Student: The target is the Corynebacterium UPF0102 protein CE1920: MKTEKQKLGAVGENLVATHYVRRGYGIVERNVRYPFGELDLIVEDSDGTTVFVEVKTRRGTGFGAAESVTGRKLTRMRRAATTWLQGRHYREIRFDVVTVVIDPTTGGYVLDHFEGVDDGAR

The starting binder is a nanobody: EVQLVESGGGLVQPGGSLTLSCAASGSISSMFVVAWYRQAPGKKRELVAGITSDGDTFYMDSVKGRFTISRDNAKNSVYLQMNSLRAEDTAVYYCAAFSLGPGVAGYWGQGTLVTVSS

Where do they meet?

Tutor: Every structure and binding outcome here is a computed prediction, with no assay behind it. Numbering runs sequentially along each chain, without an antibody scheme.

The target offers a helix face from Asn14 to Arg22, a strand from Gly26 to Arg30, and nearby loops. The binder's CDR3 makes backbone hydrogen bonds along that strand, while its Phe32, Phe58 and Phe98 cover the helix. Binder Leu47 rests against target Arg22, which also forms a salt bridge with binder Asp56. Elsewhere, the binder's framework residues Tyr37, Lys44 and Arg45 engage target Tyr25, Asp47 and Ser46, respectively.

Each mutant is built on and compared with the reference, meaning the best design so far.

Student: What does G101D do in CDR3?

Tutor: It is predicted to weaken binding greatly, so the start remains the reference. Binder Gly101 only grazes target Arg30, yet with aspartate there is no reliable placement of the nanobody. Glycine permits backbone angles that other residues disfavor, and the loop may need that freedom.

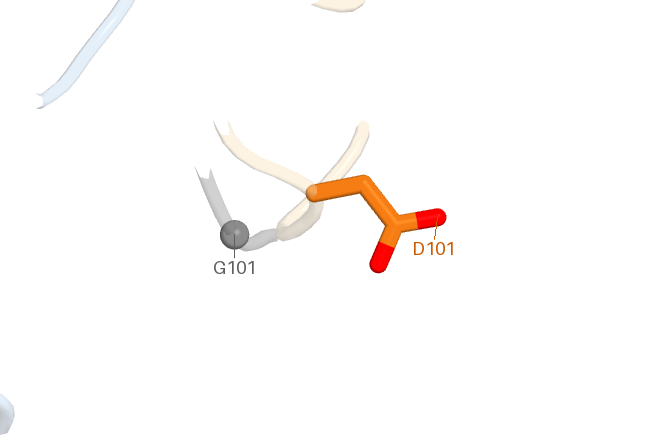
G101D is shown with no target residue near enough to draw; close-ups use gray for the old side chain, orange for the new and blue for the target. These views use one predicted model apiece and draw its polar contacts as dashes; the text follows the consensus of the predictions, so the two can differ.

Student: And A105K, further along CDR3?

Tutor: This mutant is predicted to bind more weakly and is set aside. Binder Ala105 makes a backbone hydrogen bond with target Val28 and lies against Arg30. The lysine mutant's position is uncertain, but a long, positive side chain plausibly fits poorly beside that arginine.

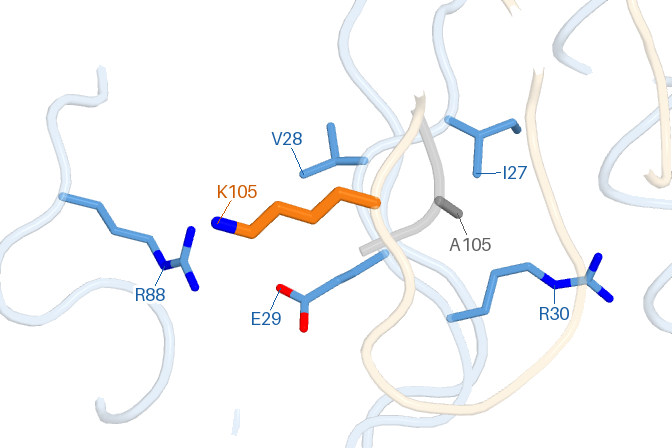
A105K is shown with target Ile27, Val28, Glu29, Arg30 and Arg88.

Student: How does L100F fare in the same loop?

Tutor: It is predicted to boost binding, and the mutant becomes the reference. Binder Leu100 only brushes target Asn14 and Arg30, whereas phenylalanine settles against Asn14. A broad, flat ring probably covers the asparagine's planar amide better than a branched chain does.

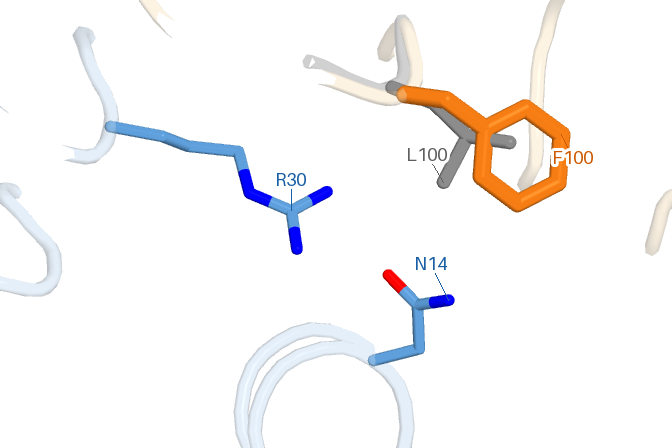
L100F is shown with target Asn14 and Arg30.

Student: What about G101R next door?

Tutor: That substitution is expected to reduce affinity sharply, so glycine stays. Binder Gly101 lightly touches target Arg30 and Asn31, and arginine leaves no dependable model of the complex. Since both charges fare badly here, size or backbone shape is a likelier cause than charge alone.

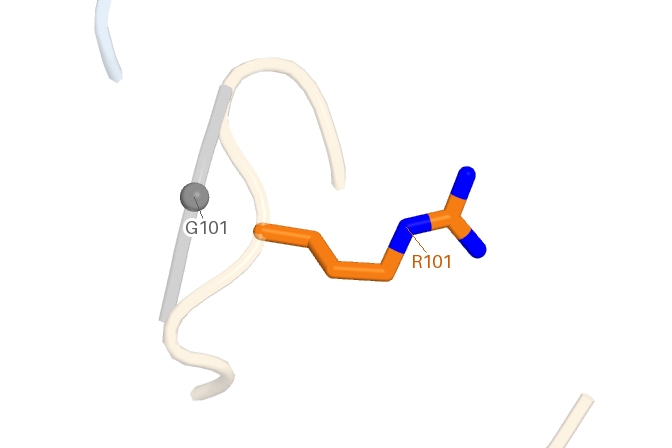
G101R is shown with no target residue close enough to draw.

Student: What happens with F100Y?

Tutor: The mutant is predicted to bind more tightly and takes over as the reference. Binder Tyr100 lies against target Asn14 just as phenylalanine does. Its hydroxyl may suit these polar surroundings, but no new hydrogen bond appears, so the contacts leave the gain unexplained.

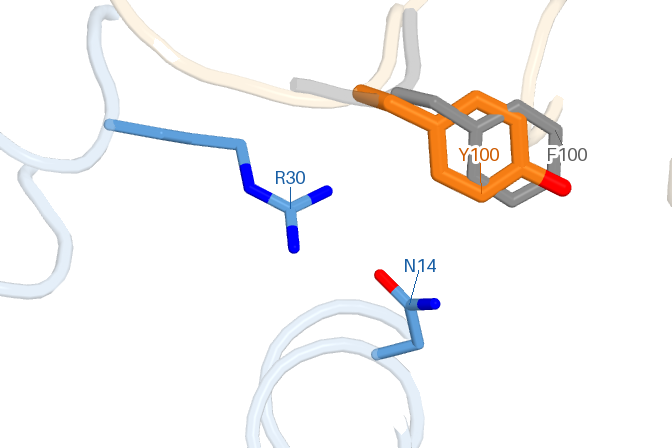
F100Y is shown beside target Asn14 and Arg30.

Student: And G101R with the binder's Tyr100 in place?

Tutor: Here too it is predicted to diminish binding greatly, and it is dropped. Glycine's glancing contacts with target Arg30 and Asn31 again give way to an uncertain complex. Changing the neighboring ring does not appear to make arginine acceptable.

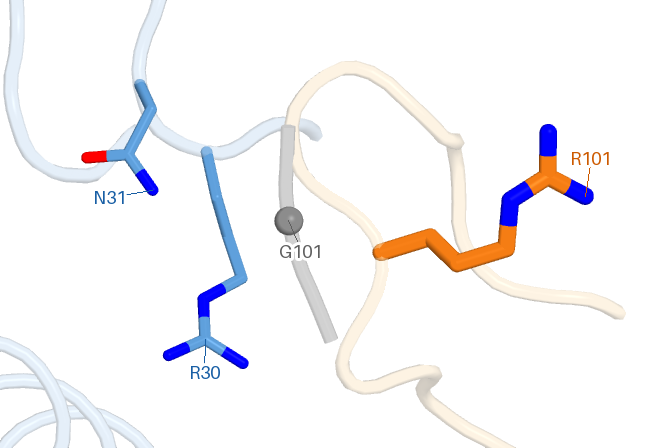
G101R is shown with target Arg30 and Asn31.

Student: What does F98Y do in CDR3?

Tutor: It is predicted to weaken binding substantially, so binder Phe98 stays. Both rings sit against target Val21, Gly26 and Ile27, and the contacts alone do not explain the loss. This patch between helix and strand is largely nonpolar, so the hydroxyl may lose water without finding a partner.

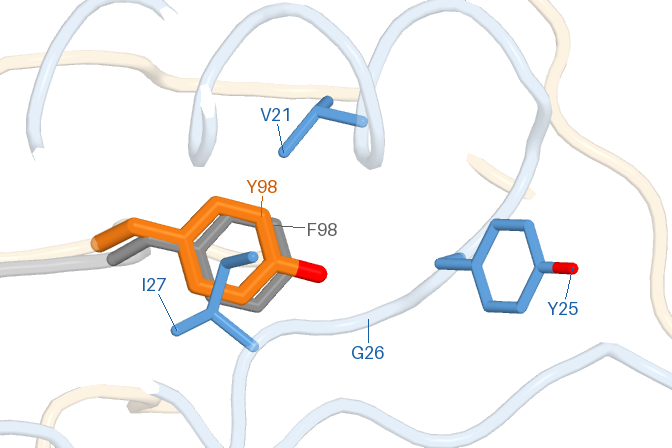
F98Y is shown with target Val21, Tyr25, Gly26 and Ile27.

Student: Turning to CDR2, what about F58Q?

Tutor: This mutant is predicted to bind far more weakly, leaving the reference unchanged. Binder Phe58 presses against target Val21 and Arg22, while the glutamine mutant cannot be placed with confidence. A flexible amide is probably a poor replacement for a ring that can cover both valine and arginine's hydrocarbon stem.

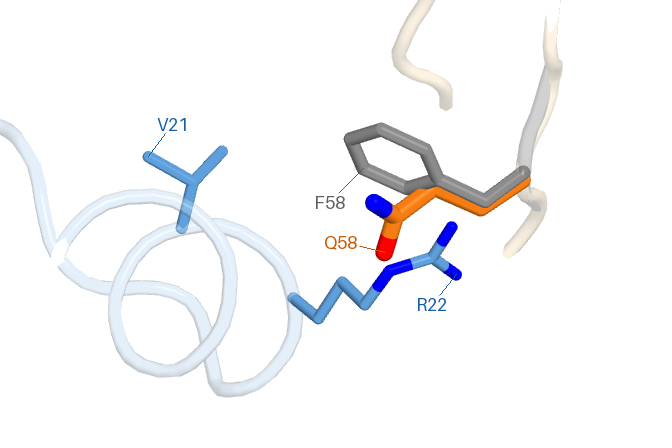
F58Q is laid onto the earlier design's pose, with target Val21 and Arg22.

Student: And F32H in CDR1?

Tutor: It is predicted to strengthen binding greatly, and His32 joins Tyr100 in the reference. Binder Phe32 rests on target Ala17. Histidine instead lies against Asn14 and hydrogen bonds to Thr18 and Arg30, reaching both the target's helix and its strand. The likely advantage is that it keeps a flat ring while adding nitrogens that can engage these polar residues.

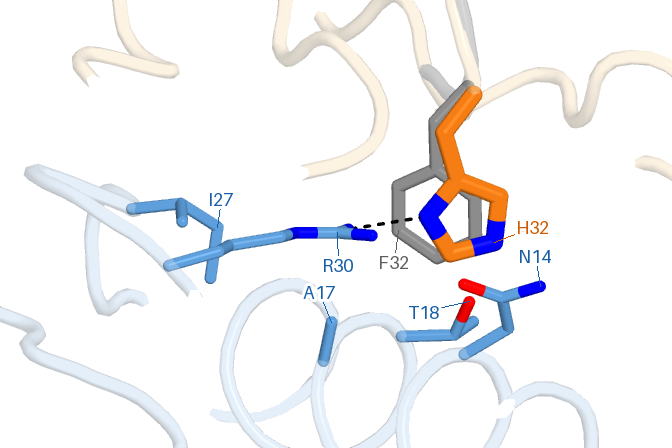
F32H is shown with target Asn14, Ala17, Thr18, Ile27 and Arg30.

Student: Back in CDR3, how does P102A compare?

Tutor: It is expected to reduce affinity, so proline is retained. Either residue makes only faint contact with target Arg30 and Asn31, which does not account for the difference. Proline restricts the backbone and may help hold the loop in its binding shape.

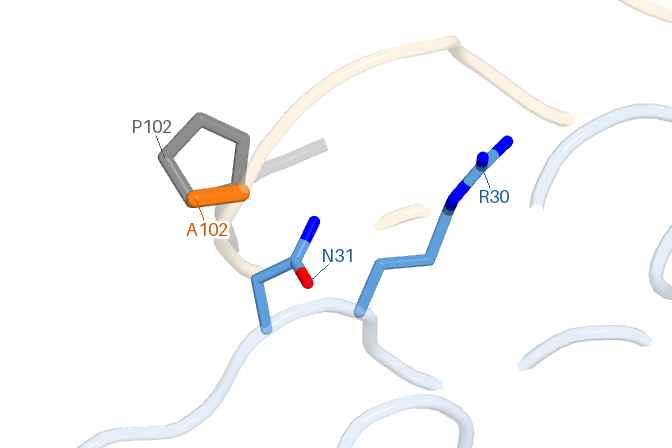
P102A is shown beside target Arg30 and Asn31.

Student: What about S99K in that loop?

Tutor: Lysine is predicted to diminish binding and is not carried forward. The backbone hydrogen bond from binder position 99 to target Arg30 survives, but binder Arg45 loses its packing against target Ser46. That distant change suggests the larger, charged residue shifts how the nanobody sits.

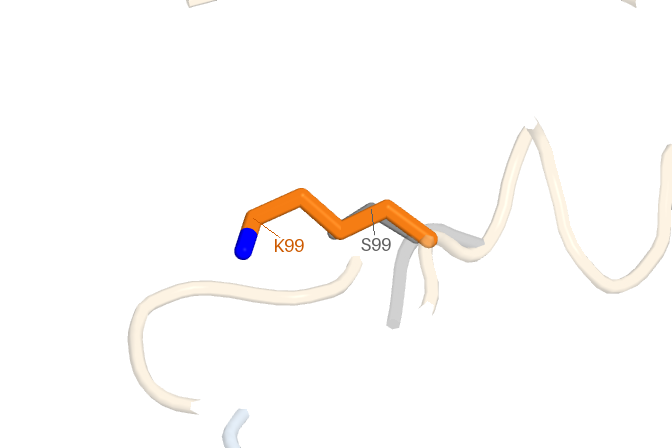
S99K is shown with no target residue near enough to draw.

Student: And G106T, toward the end of CDR3?

Tutor: The mutant is predicted to bind much more weakly, and the reference stands. Binder Gly106 pairs with target Ile27 through a backbone hydrogen bond; with threonine, no trustworthy arrangement emerges. A branched side chain may crowd the two backbones or distort the loop.

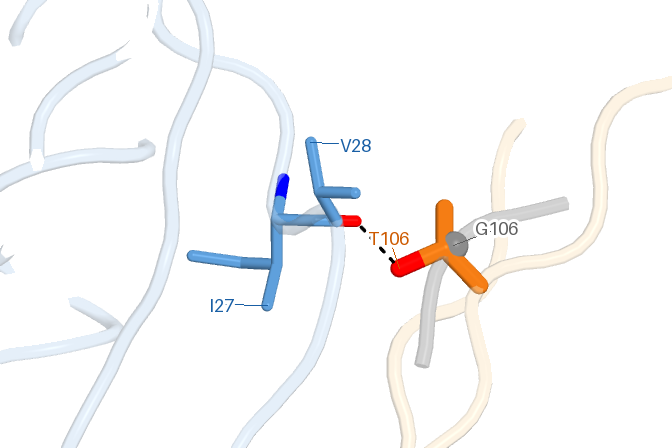
G106T is shown with target Ile27 and Val28.

Student: What does F58Y do in CDR2?

Tutor: It is expected to reduce affinity greatly, so phenylalanine stays. In place of binder Phe58's contacts with target Val21 and Arg22, there is only an uncertain complex. An aromatic ring alone seems insufficient. Tyrosine and glutamine both introduce polar groups, which suggests this position favors a wholly nonpolar side chain.

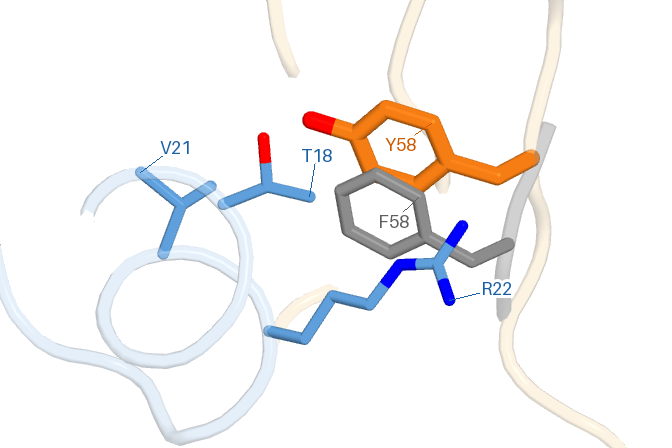
F58Y is shown with target Thr18, Val21 and Arg22.

Student: How about F98I in CDR3?

Tutor: Isoleucine is predicted to weaken binding severely and is not kept. Binder Phe98 spans target Val21, Gly26 and Ile27, whereas this mutant has no convincing placement. Isoleucine is nonpolar but shorter and branched. Together with the tyrosine result, this suggests the patch needs both the reach of a ring and a nonpolar tip.

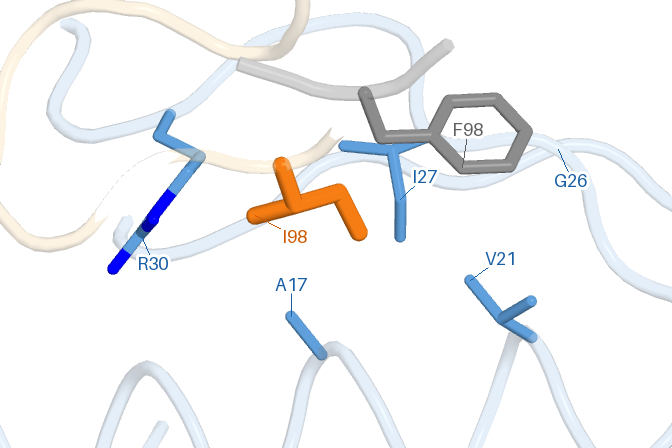
F98I is shown with target Ala17, Val21, Gly26, Ile27 and Arg30.

Student: What happens with G101S?

Tutor: Even serine is predicted to diminish binding sharply, so glycine remains. Of binder Gly101's light contacts with target Arg30 and Asn31, serine keeps only the first, and binder Gly106 loses its backbone hydrogen bond to target Ile27. As with aspartate and arginine, adding a side chain may disturb the loop shape needed to follow the strand.

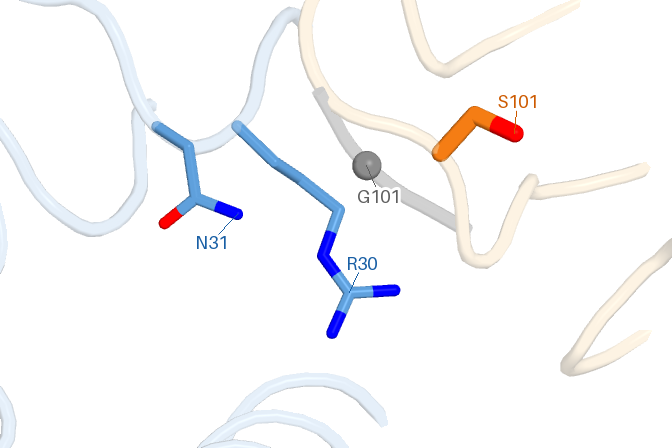
G101S is shown with target Arg30 and Asn31.

Student: And V34A in CDR1?

Tutor: It is predicted to leave binding essentially unchanged, and the reference keeps valine. Neither residue touches the target consistently, which probably explains why trimming this side chain matters little.

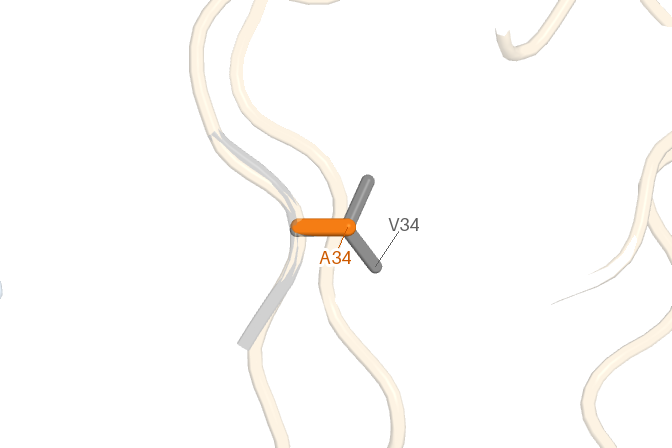
V34A is shown with no target residue close enough to appear.

Student: What does H32E do in the same loop?

Tutor: This mutant is predicted to bind far more weakly, so histidine stays. Glutamate makes no lasting target contact, giving up histidine's interactions with Asn14, Thr18 and Arg30. Binder Tyr100 gains contact with target Ala17 and hydrogen bonds to Thr18, including its backbone. However, binder Leu47 parts from target Val21, and binder Ser99 and Gly106 lose their hydrogen bonds to target Arg30 and Ile27. The interface seems to rearrange at a net cost; a nearby arginine does not guarantee glutamate a salt bridge.

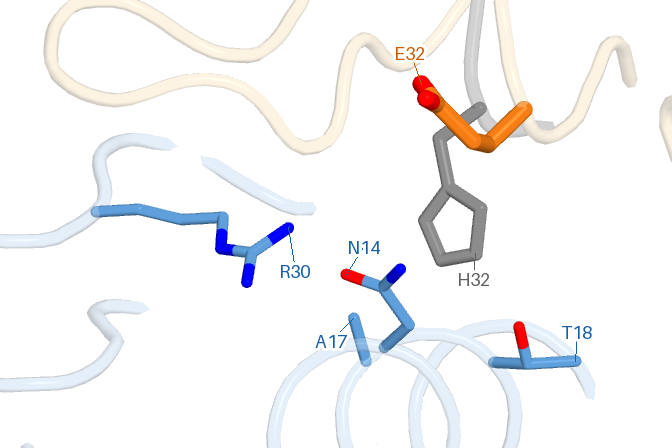
H32E is shown with target Asn14, Ala17, Thr18 and Arg30.

Student: Which design ranks highest overall?

Tutor: The one carrying F32H and L100Y relative to the start: EVQLVESGGGLVQPGGSLTLSCAASGSISSMHVVAWYRQAPGKKRELVAGITSDGDTFYMDSVKGRFTISRDNAKNSVYLQMNSLRAEDTAVYYCAAFSYGPGVAGYWGQGTLVTVSS

It is predicted to bind far more tightly than the starting nanobody, with a confidently modelled interface.

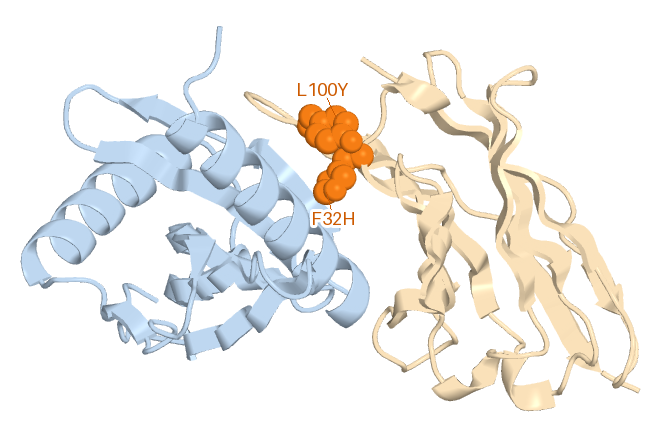
The whole final complex has the target in pale blue and the binder in pale orange, with the F32H and L100Y side chains as orange spheres.

Student: So what does this target want from a binder?

Tutor: The predictions favor rings matched to their surroundings. Near target Asn14, Thr18 and Arg30, that means a hydrogen-bonding histidine at binder position 32 and an aromatic residue at 100, with tyrosine the best of those tried. Around target Val21, it means phenylalanine at binder positions 58 and 98, where even an added hydroxyl is disfavored.

They also favor a CDR3 that lies closely along the target strand, with binder Gly103, Ala105 and Gly106 pairing through their backbones, and Gly101 and Pro102 probably shaping the loop. The binder's framework contacts from Tyr37, Lys44, Arg45 and Leu47 persist, though no substitution tests them. In the binder, the changes to avoid are glutamate at 32, lysine at 99 or 105, threonine at 106, and loss of Phe58, Phe98, Pro102 or Gly101, even though those last two hardly meet the target.